The target is the Swiss Army Knife 2H phosphoesterase domain-containing protein from Rickettsia, or possibly one domain of it.

Target sequence: MHKNELIFQKLDNPELIKVAKTLKNEGVVLQEKNYTYLKISDDFIHKLYPLIVEHEYLQKPNYFSEQCNIGAHITITYPNEQTVINNQDINVIHSFEIEELAKTQIENKQYYVLKVSSPSLISLRKKYQLPPQLNFKGYKVSLHITIAIKQLI

Starting minibinder sequence: MRELWEEAIRGAAEFAREEEARGDPELAGRFRELRRLLEEALRRGEEPSEEDKERIREAFRRLARLYAMKNPWAQDERLDRAFLAVDRLIR

Folding the sequences together gives this model.
Amino acid sequence: MHKNELIFQKLDNPELIKVAKTLKNEGVVLQEKNYTYLKISDDFIHKLYPLIVEHEYLQKPNYFSEQCNIGAHITITYPNEQTVINNQDINVIHSFEIEELAKTQIENKQYYVLKVSSPSLISLRKKYQLPPQLNFKGYKVSLHITIAIKQLI
Amino acid sequence: MRELWEEAIRGAAEFAREEEARGDPELAGRFRELRRLLEEALRRGEEPSEEDKERIREAFRRLARLYAMKNPWAQDERLDRAFLAVDRLIR
């Protein structure tokens, strides 16, 4: 049986963490079909992505284009979790705390993320019978903000 | 390998012109310097020396950070192609 565990490597970037902790740590719940996310300040990408590309060229996540214009966010439910959040829980404000910068790899794609914690988002998931860890493409992941990506091969 | 050089040089030249036209001589100058370093290195051969890689790397990384800071909303596939080509040449 195949284990679907993600290995996160902590990244040491004190300047990035210092800037991250100055940013607004609140967001609002938005939903697009089966995809629900906490919309947060775009400064989580605008101000942090430049600090990480100085060390290695990484791609900006595709969140500011015509195909996907949601901007910086924390995913609450992925489409494969097949959950629609009721209107009473949409447009509600939640807070989160910055934990660490890390990277992980799924198949041929690397993800550079800020790991976060948010008891209220975990409670929201429990309200809809979802476990505290998210299911991303069959992998269990914690709450996070994607800041950069790298497509390998 | 020639394709990476062509993509990197074309992109550097293209963005140098575009940044000049937008009135950003700092970015335009940095793109022109990157292009110059790439062209000089290519003239010495398709496999860059470690010295050439280091000179390109220094100019490239500073440009990438500056571009990202000045253009927070930009989502430009042409820039990504050029910068990924540079990144692969200097590995």

All structures and binding effects described here are predicted by computation, and none has been measured.

## Trial 1: W73Q

With W73Q, the modelled interface deteriorates. In the starting design, which is the incumbent, this binder loop tryptophan lies against target D42, H46 and F64. Glutamine keeps only H46, and binder A64 also loses contact with target Y57. The smaller amide probably cannot cover the patch that the broad indole ring spans.

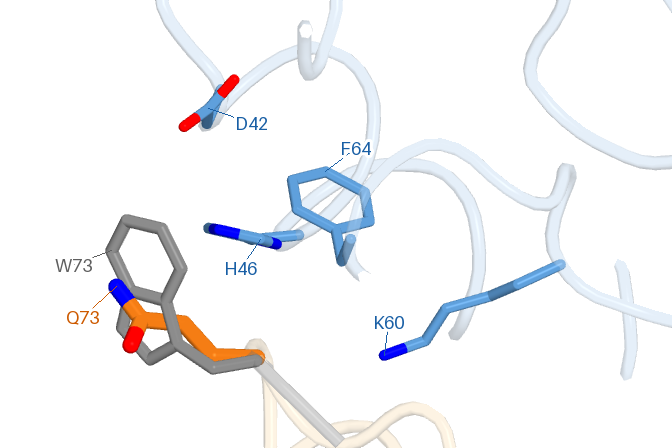
W73Q beside target D42, H46, K60 and F64, with the old side chain gray, the new one orange and target residues blue. Each close-up shows one of several predicted models, with close polar atoms joined by dashes; the text counts only contacts that most of the models share.

## Trial 2: A68V

A68V scores far below the incumbent. The alanine, in binder helix 3, sits against target Y49 and P50, and with valine the complex can no longer be modelled reliably. The likely reading is that the helix approaches too closely here to admit a branched side chain, which is also less suited to a helix.

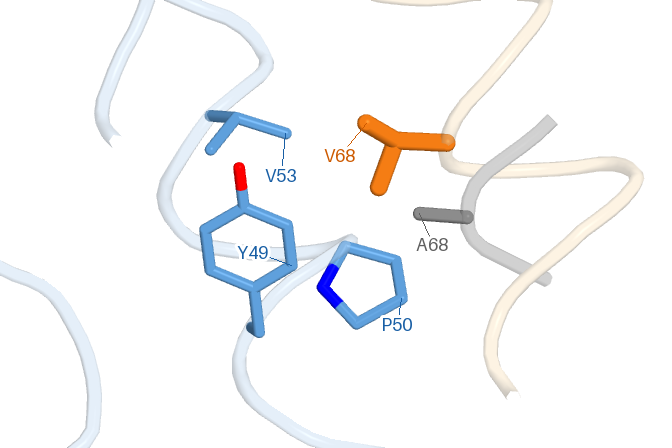
A68V with target Y49, P50 and V53.

## Trial 3: L84Y

The L84Y variant scores below the incumbent. From binder helix 4, leucine rests against target Y57 and Q59, whereas tyrosine only grazes those residues, Q151 and I153. The longer, rigid ring seems to trade a close fit for loose contact over a wider area.

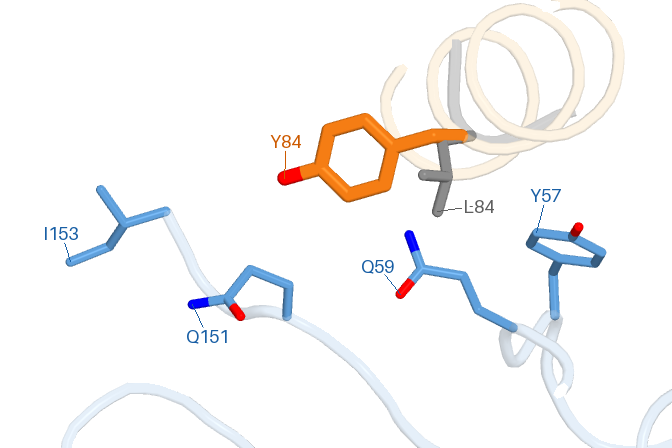
L84Y with target Y57, Q59, Q151 and I153.

## Trial 4: P72S

After P72S, the modelled interface deteriorates sharply. This binder loop proline leans on target H46, while its backbone hydrogen-bonds to target H46 and K60. The serine variant finds no dependable placement. Serine could in principle make the same backbone bonds, so proline's contribution may lie in its nonpolar ring and in holding the loop in shape.

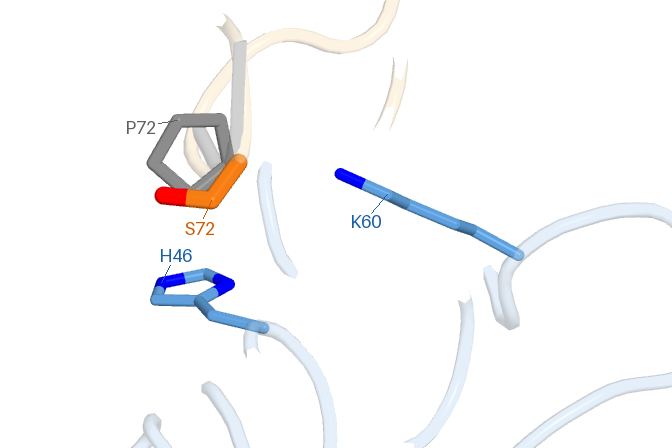
P72S with target H46 and K60.

## Trial 5: W73R

W73R scores about level with the incumbent, which stays. Arginine gives up the loop tryptophan's contacts with target D42, H46 and F64 for a salt bridge to D42 and a hydrogen bond to target N69. Binder Q75 also loses its bond to the target F64 backbone. The new polar interactions appear to offset the losses, which the shorter, neutral glutamine did not manage.

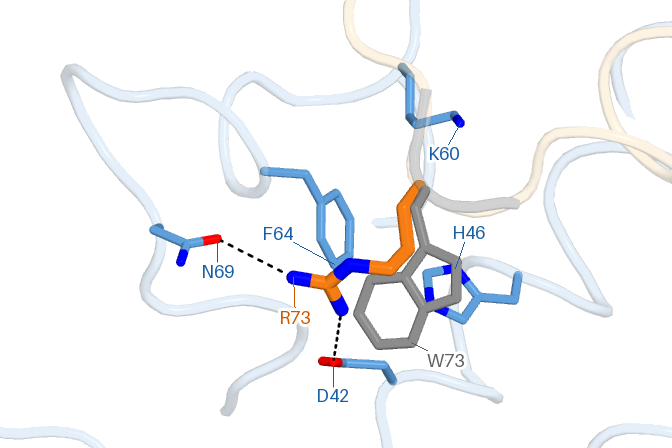
W73R with target D42, H46, K60, F64 and N69.

## Trial 6: N71L

N71L puts the design far below the incumbent. Both side chains merely brush target K60 from the binder loop, but in the variant, binder W73 comes away from target D42, H46 and F64. The damage therefore looks indirect: asparagine often stabilizes turns, and here it may support the loop shape that presents the tryptophan.

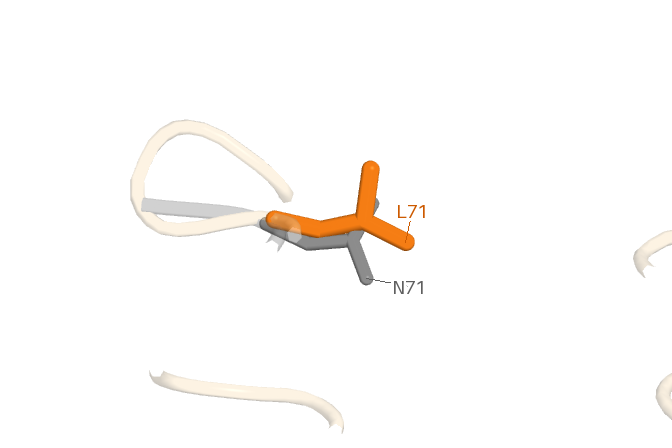
N71L, with no target residue near enough to be drawn.

## Trial 7: M69K

The modelled interface deteriorates with M69K. Methionine in binder helix 3 contacts target P50, as does lysine, while binder A64 slips off target Y57. The contacts explain little, though a charged side chain may be a poorer neighbour than methionine for the nonpolar proline ring.

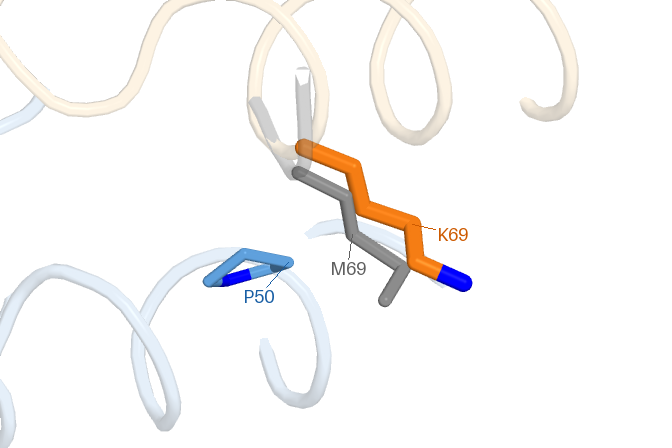
M69K with target P50.

## Trial 8: A64L

A64L scores far below the incumbent. Either residue meets target Y57 from binder helix 3, but the surroundings rearrange. Binder R61 gains contact with target E54, and binder D80 settles against target Y57 and hydrogen-bonds to Q59. Meanwhile, binder R65 stops resting on target P50 and E54, and binder Q75 leaves target N62. The extra bulk probably wedges the helix out of position, at a cost the new contacts do not repay.

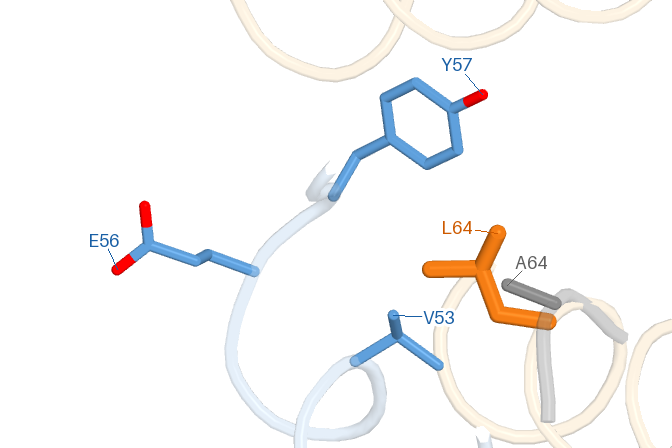
A64L with target V53, E56 and Y57.

## Trial 9: D80V

D80V leaves the modelled interface essentially unchanged, and the incumbent stands. Aspartate in binder helix 4 hydrogen-bonds to target Y57; valine touches target Q59 instead, and the contact between binder A64 and target Y57 lapses. The hydrogen bond appears dispensable, or at least replaceable by modest nonpolar contact.

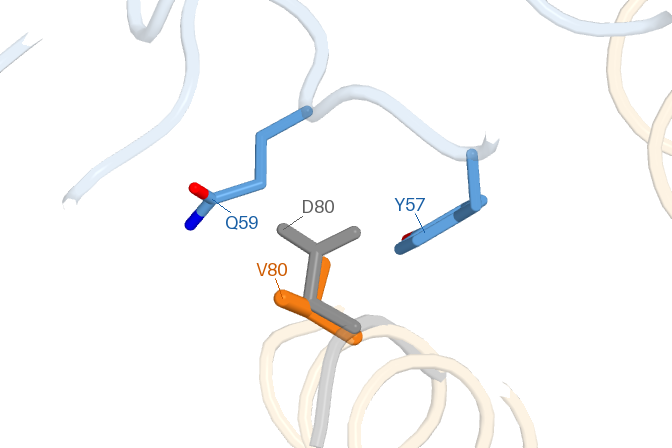
D80V with target Y57 and Q59.

## Trial 10: R65L

With R65L, the design falls far below the incumbent. The arginine extends from binder helix 3 across target P50 and E54 and forms a salt bridge with the latter. Leucine yields no reliable model of the complex. It offers nonpolar surface but lacks arginine's reach and charged, hydrogen-bonding tip, and either could matter.

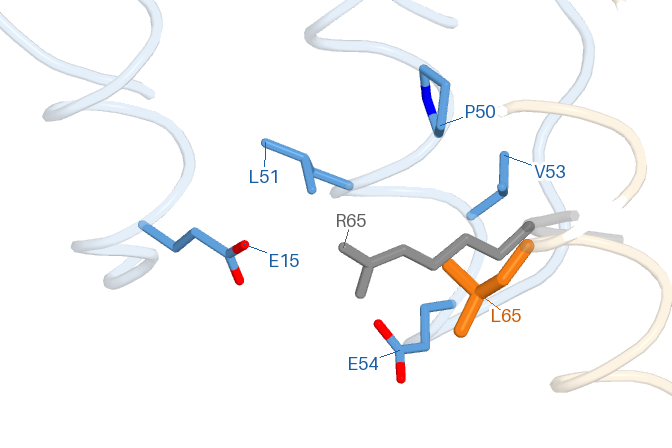
R65L, with the variant laid onto the earlier design's pose, beside target E15, P50, L51, V53 and E54.

## Trial 11: Q75S

Q75S makes the modelled interface deteriorate severely. This binder loop glutamine hydrogen-bonds to the target backbone at K60, P61 and F64, and nestles against target N62, F64 and S65. With serine, the binder's position becomes uncertain. Serine is polar too, but is presumably too short either to fill the space or to bridge those backbone groups.

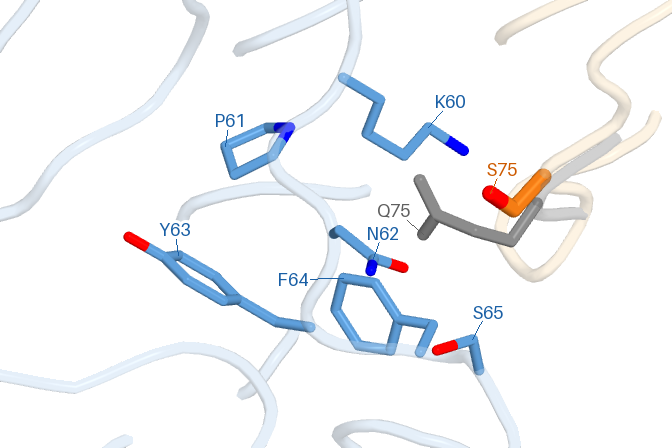
Q75S with target K60, P61, N62, Y63, F64 and S65.

## Trial 12: F83V

The F83V design scores far below the incumbent. Valine still reaches target Y57 from binder helix 4, as phenylalanine does, but neighbouring binder L84 loses target Q59. That small change hardly accounts for so large a drop. The aromatic ring may cover Y57 more fully, or help brace the binder's helices.

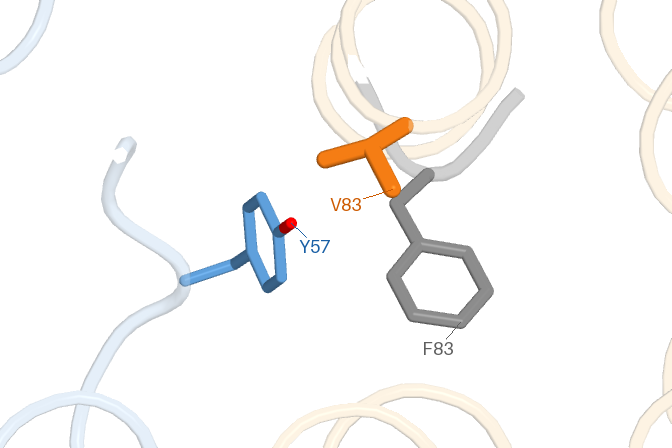
F83V with target Y57.

## Trial 13: R91D

R91D scores much the same as the incumbent and is not kept. Neither residue makes steady contact with the target from the binder's C-terminus, which probably explains why reversing the charge matters so little. Binder A64 again loses target Y57, suggesting that this contact is marginal and a weak explanation for the declines with W73Q and M69K.

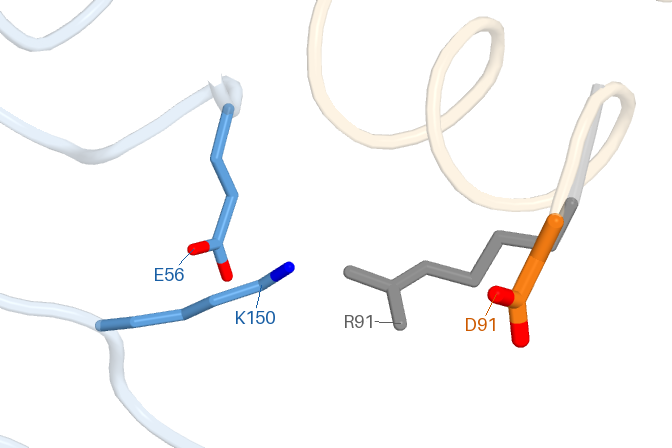
R91D with target E56 and K150.

## Trial 14: R61L

With R61L, the modelled interface improves, and the variant becomes the incumbent. Arginine in binder helix 3 hydrogen-bonds to the backbone of target H55, whereas leucine lies against target E56 and Y57. Close nonpolar contact with this target loop seems worth more than a hydrogen bond from a long, flexible side chain. The gain comes even though binder D80 loses its bond to target Y57, consistent with that bond being optional.

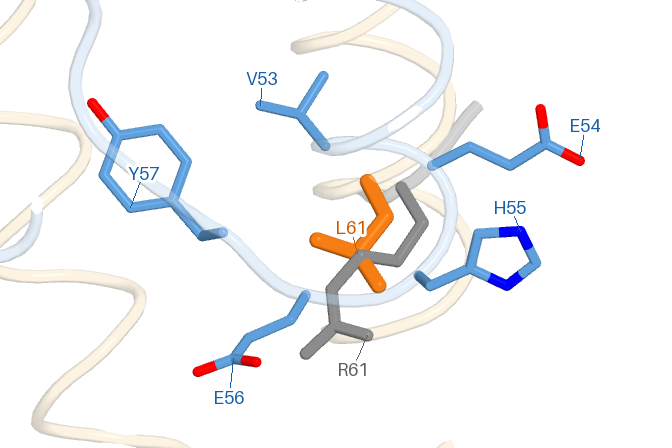
R61L with target V53, E54, H55, E56 and Y57.

## Trial 15: Q75V

Q75V scores below the incumbent, which now carries R61L. Here the binder's loop glutamine contacts target N62, F64 and S65 and hydrogen-bonds to the F64 backbone. Valine retains only nonpolar contact with F64, and binder A74 loses its backbone bond to target K60. Together with the serine result, this suggests that the site calls for both length and a polar tip.

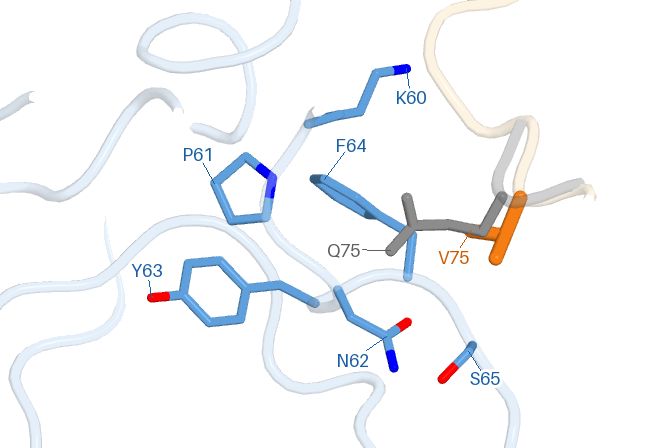
Q75V with target K60, P61, N62, Y63, F64 and S65.

## Trial 16: F60M

F60M scores above the incumbent and replaces it, with R61L retained. Methionine, like phenylalanine, meets target Y57 from binder helix 3, and the changes appear around it. Binder R65 gives up its salt bridge with target E54 to lie against target V53 and hydrogen-bond to its backbone. Binder D80 regains its bond to target Y57, while binder L61 and A68 lose target Y57 and P50, respectively. The flexible methionine may let the helix settle more comfortably, though no single contact explains the gain.

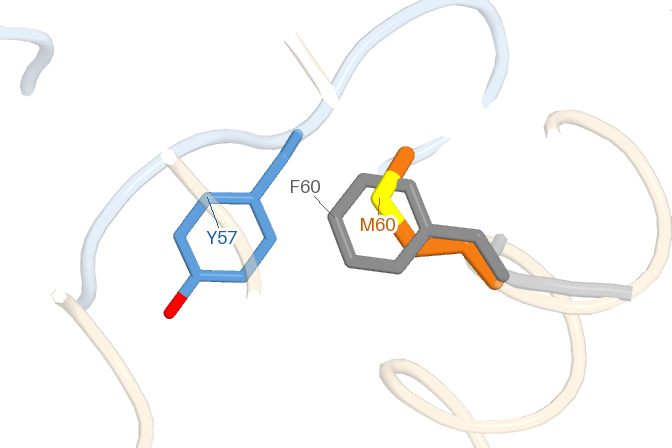
F60M with target Y57.

## Trial 17: N71D

The modelled interface deteriorates steeply with N71D. Aspartate, like asparagine, only skims target K60 from the binder loop. Binder L61 recovers target Y57, but binder R65 loses target P50 and binder Q75 loses its bond to the target F64 backbone. Since leucine and the similarly sized aspartate both fare badly, the asparagine amide itself may help organize the loop.

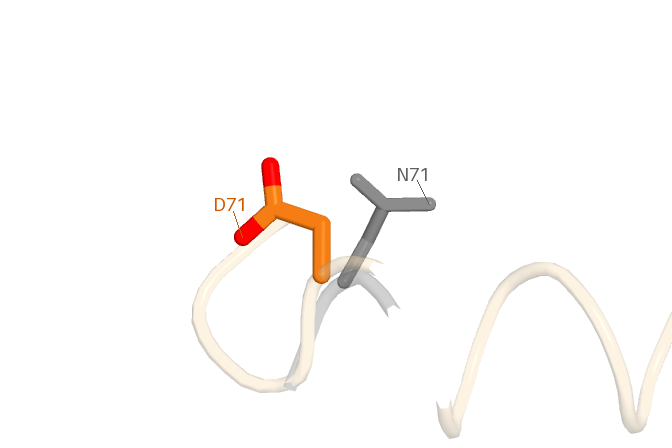
N71D, with no target residue close enough to be shown.

## Trial 18: R65Q

R65Q leaves the design far below the incumbent. By now this helix 3 arginine of the binder lies along target P50 and V53 and hydrogen-bonds to the V53 backbone. The glutamine variant cannot be placed with confidence. Because the incumbent already lacks the salt bridge to target E54, that pairing cannot be the whole reason arginine matters. Its length and guanidinium group, which neither glutamine nor leucine supplies, are the likelier explanation.

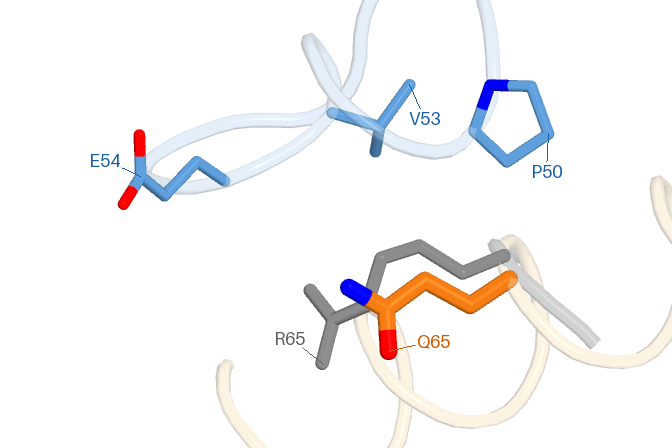
R65Q, with the variant overlaid on the earlier design's pose, beside target P50, V53 and E54.

## The final design

The best design overall carries R61L and F60M. It scores far above the starting design, and its interface is predicted with confidence.

Final sequence: MRELWEEAIRGAAEFAREEEARGDPELAGRFRELRRLLEEALRRGEEPSEEDKERIREAMLRLARLYAMKNPWAQDERLDRAFLAVDRLIR

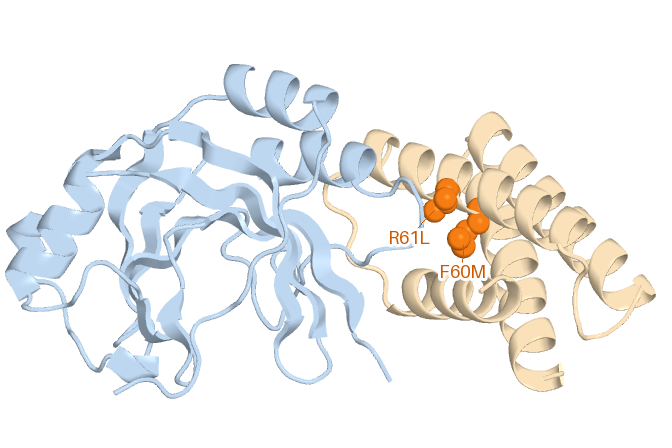
The whole final complex, with the target pale blue, the binder pale orange and the side chains that differ from the start as orange spheres.

## What the target wants from a binder

The predictions favor surrounding target Y57 with well-fitted, mostly nonpolar side chains: methionine at binder position 60, a small alanine at 64, phenylalanine at 83 and leucine at 84. Leucine is preferred to arginine at binder 61, where it finishes against target H55 and E56. Binder D87 also bonds to the target Y57 backbone and forms a salt bridge with K150, but it sits near the like charge of target E56 and remains untested.

Around target Y49, P50 and V53, the models favor a small residue at binder 68, methionine over lysine at 69 and arginine at 65. Against target H46 and the stretch from K60 to S65, they favor keeping the binder loop intact, with N71 and P72 probably setting its shape and Q75 bonding to the target backbone. Binder 73 accepts either tryptophan, which covers the surface, or arginine, which pairs with target D42. Binder 80 and 91 each tolerate the one substitution tried.

The changes to avoid, on these predictions, are added bulk at binder 64, 68 or 84, shorter side chains at 65, 73, 75 or 83, and substitutions at 71 or 72, even though position 71 makes almost no contact with the target.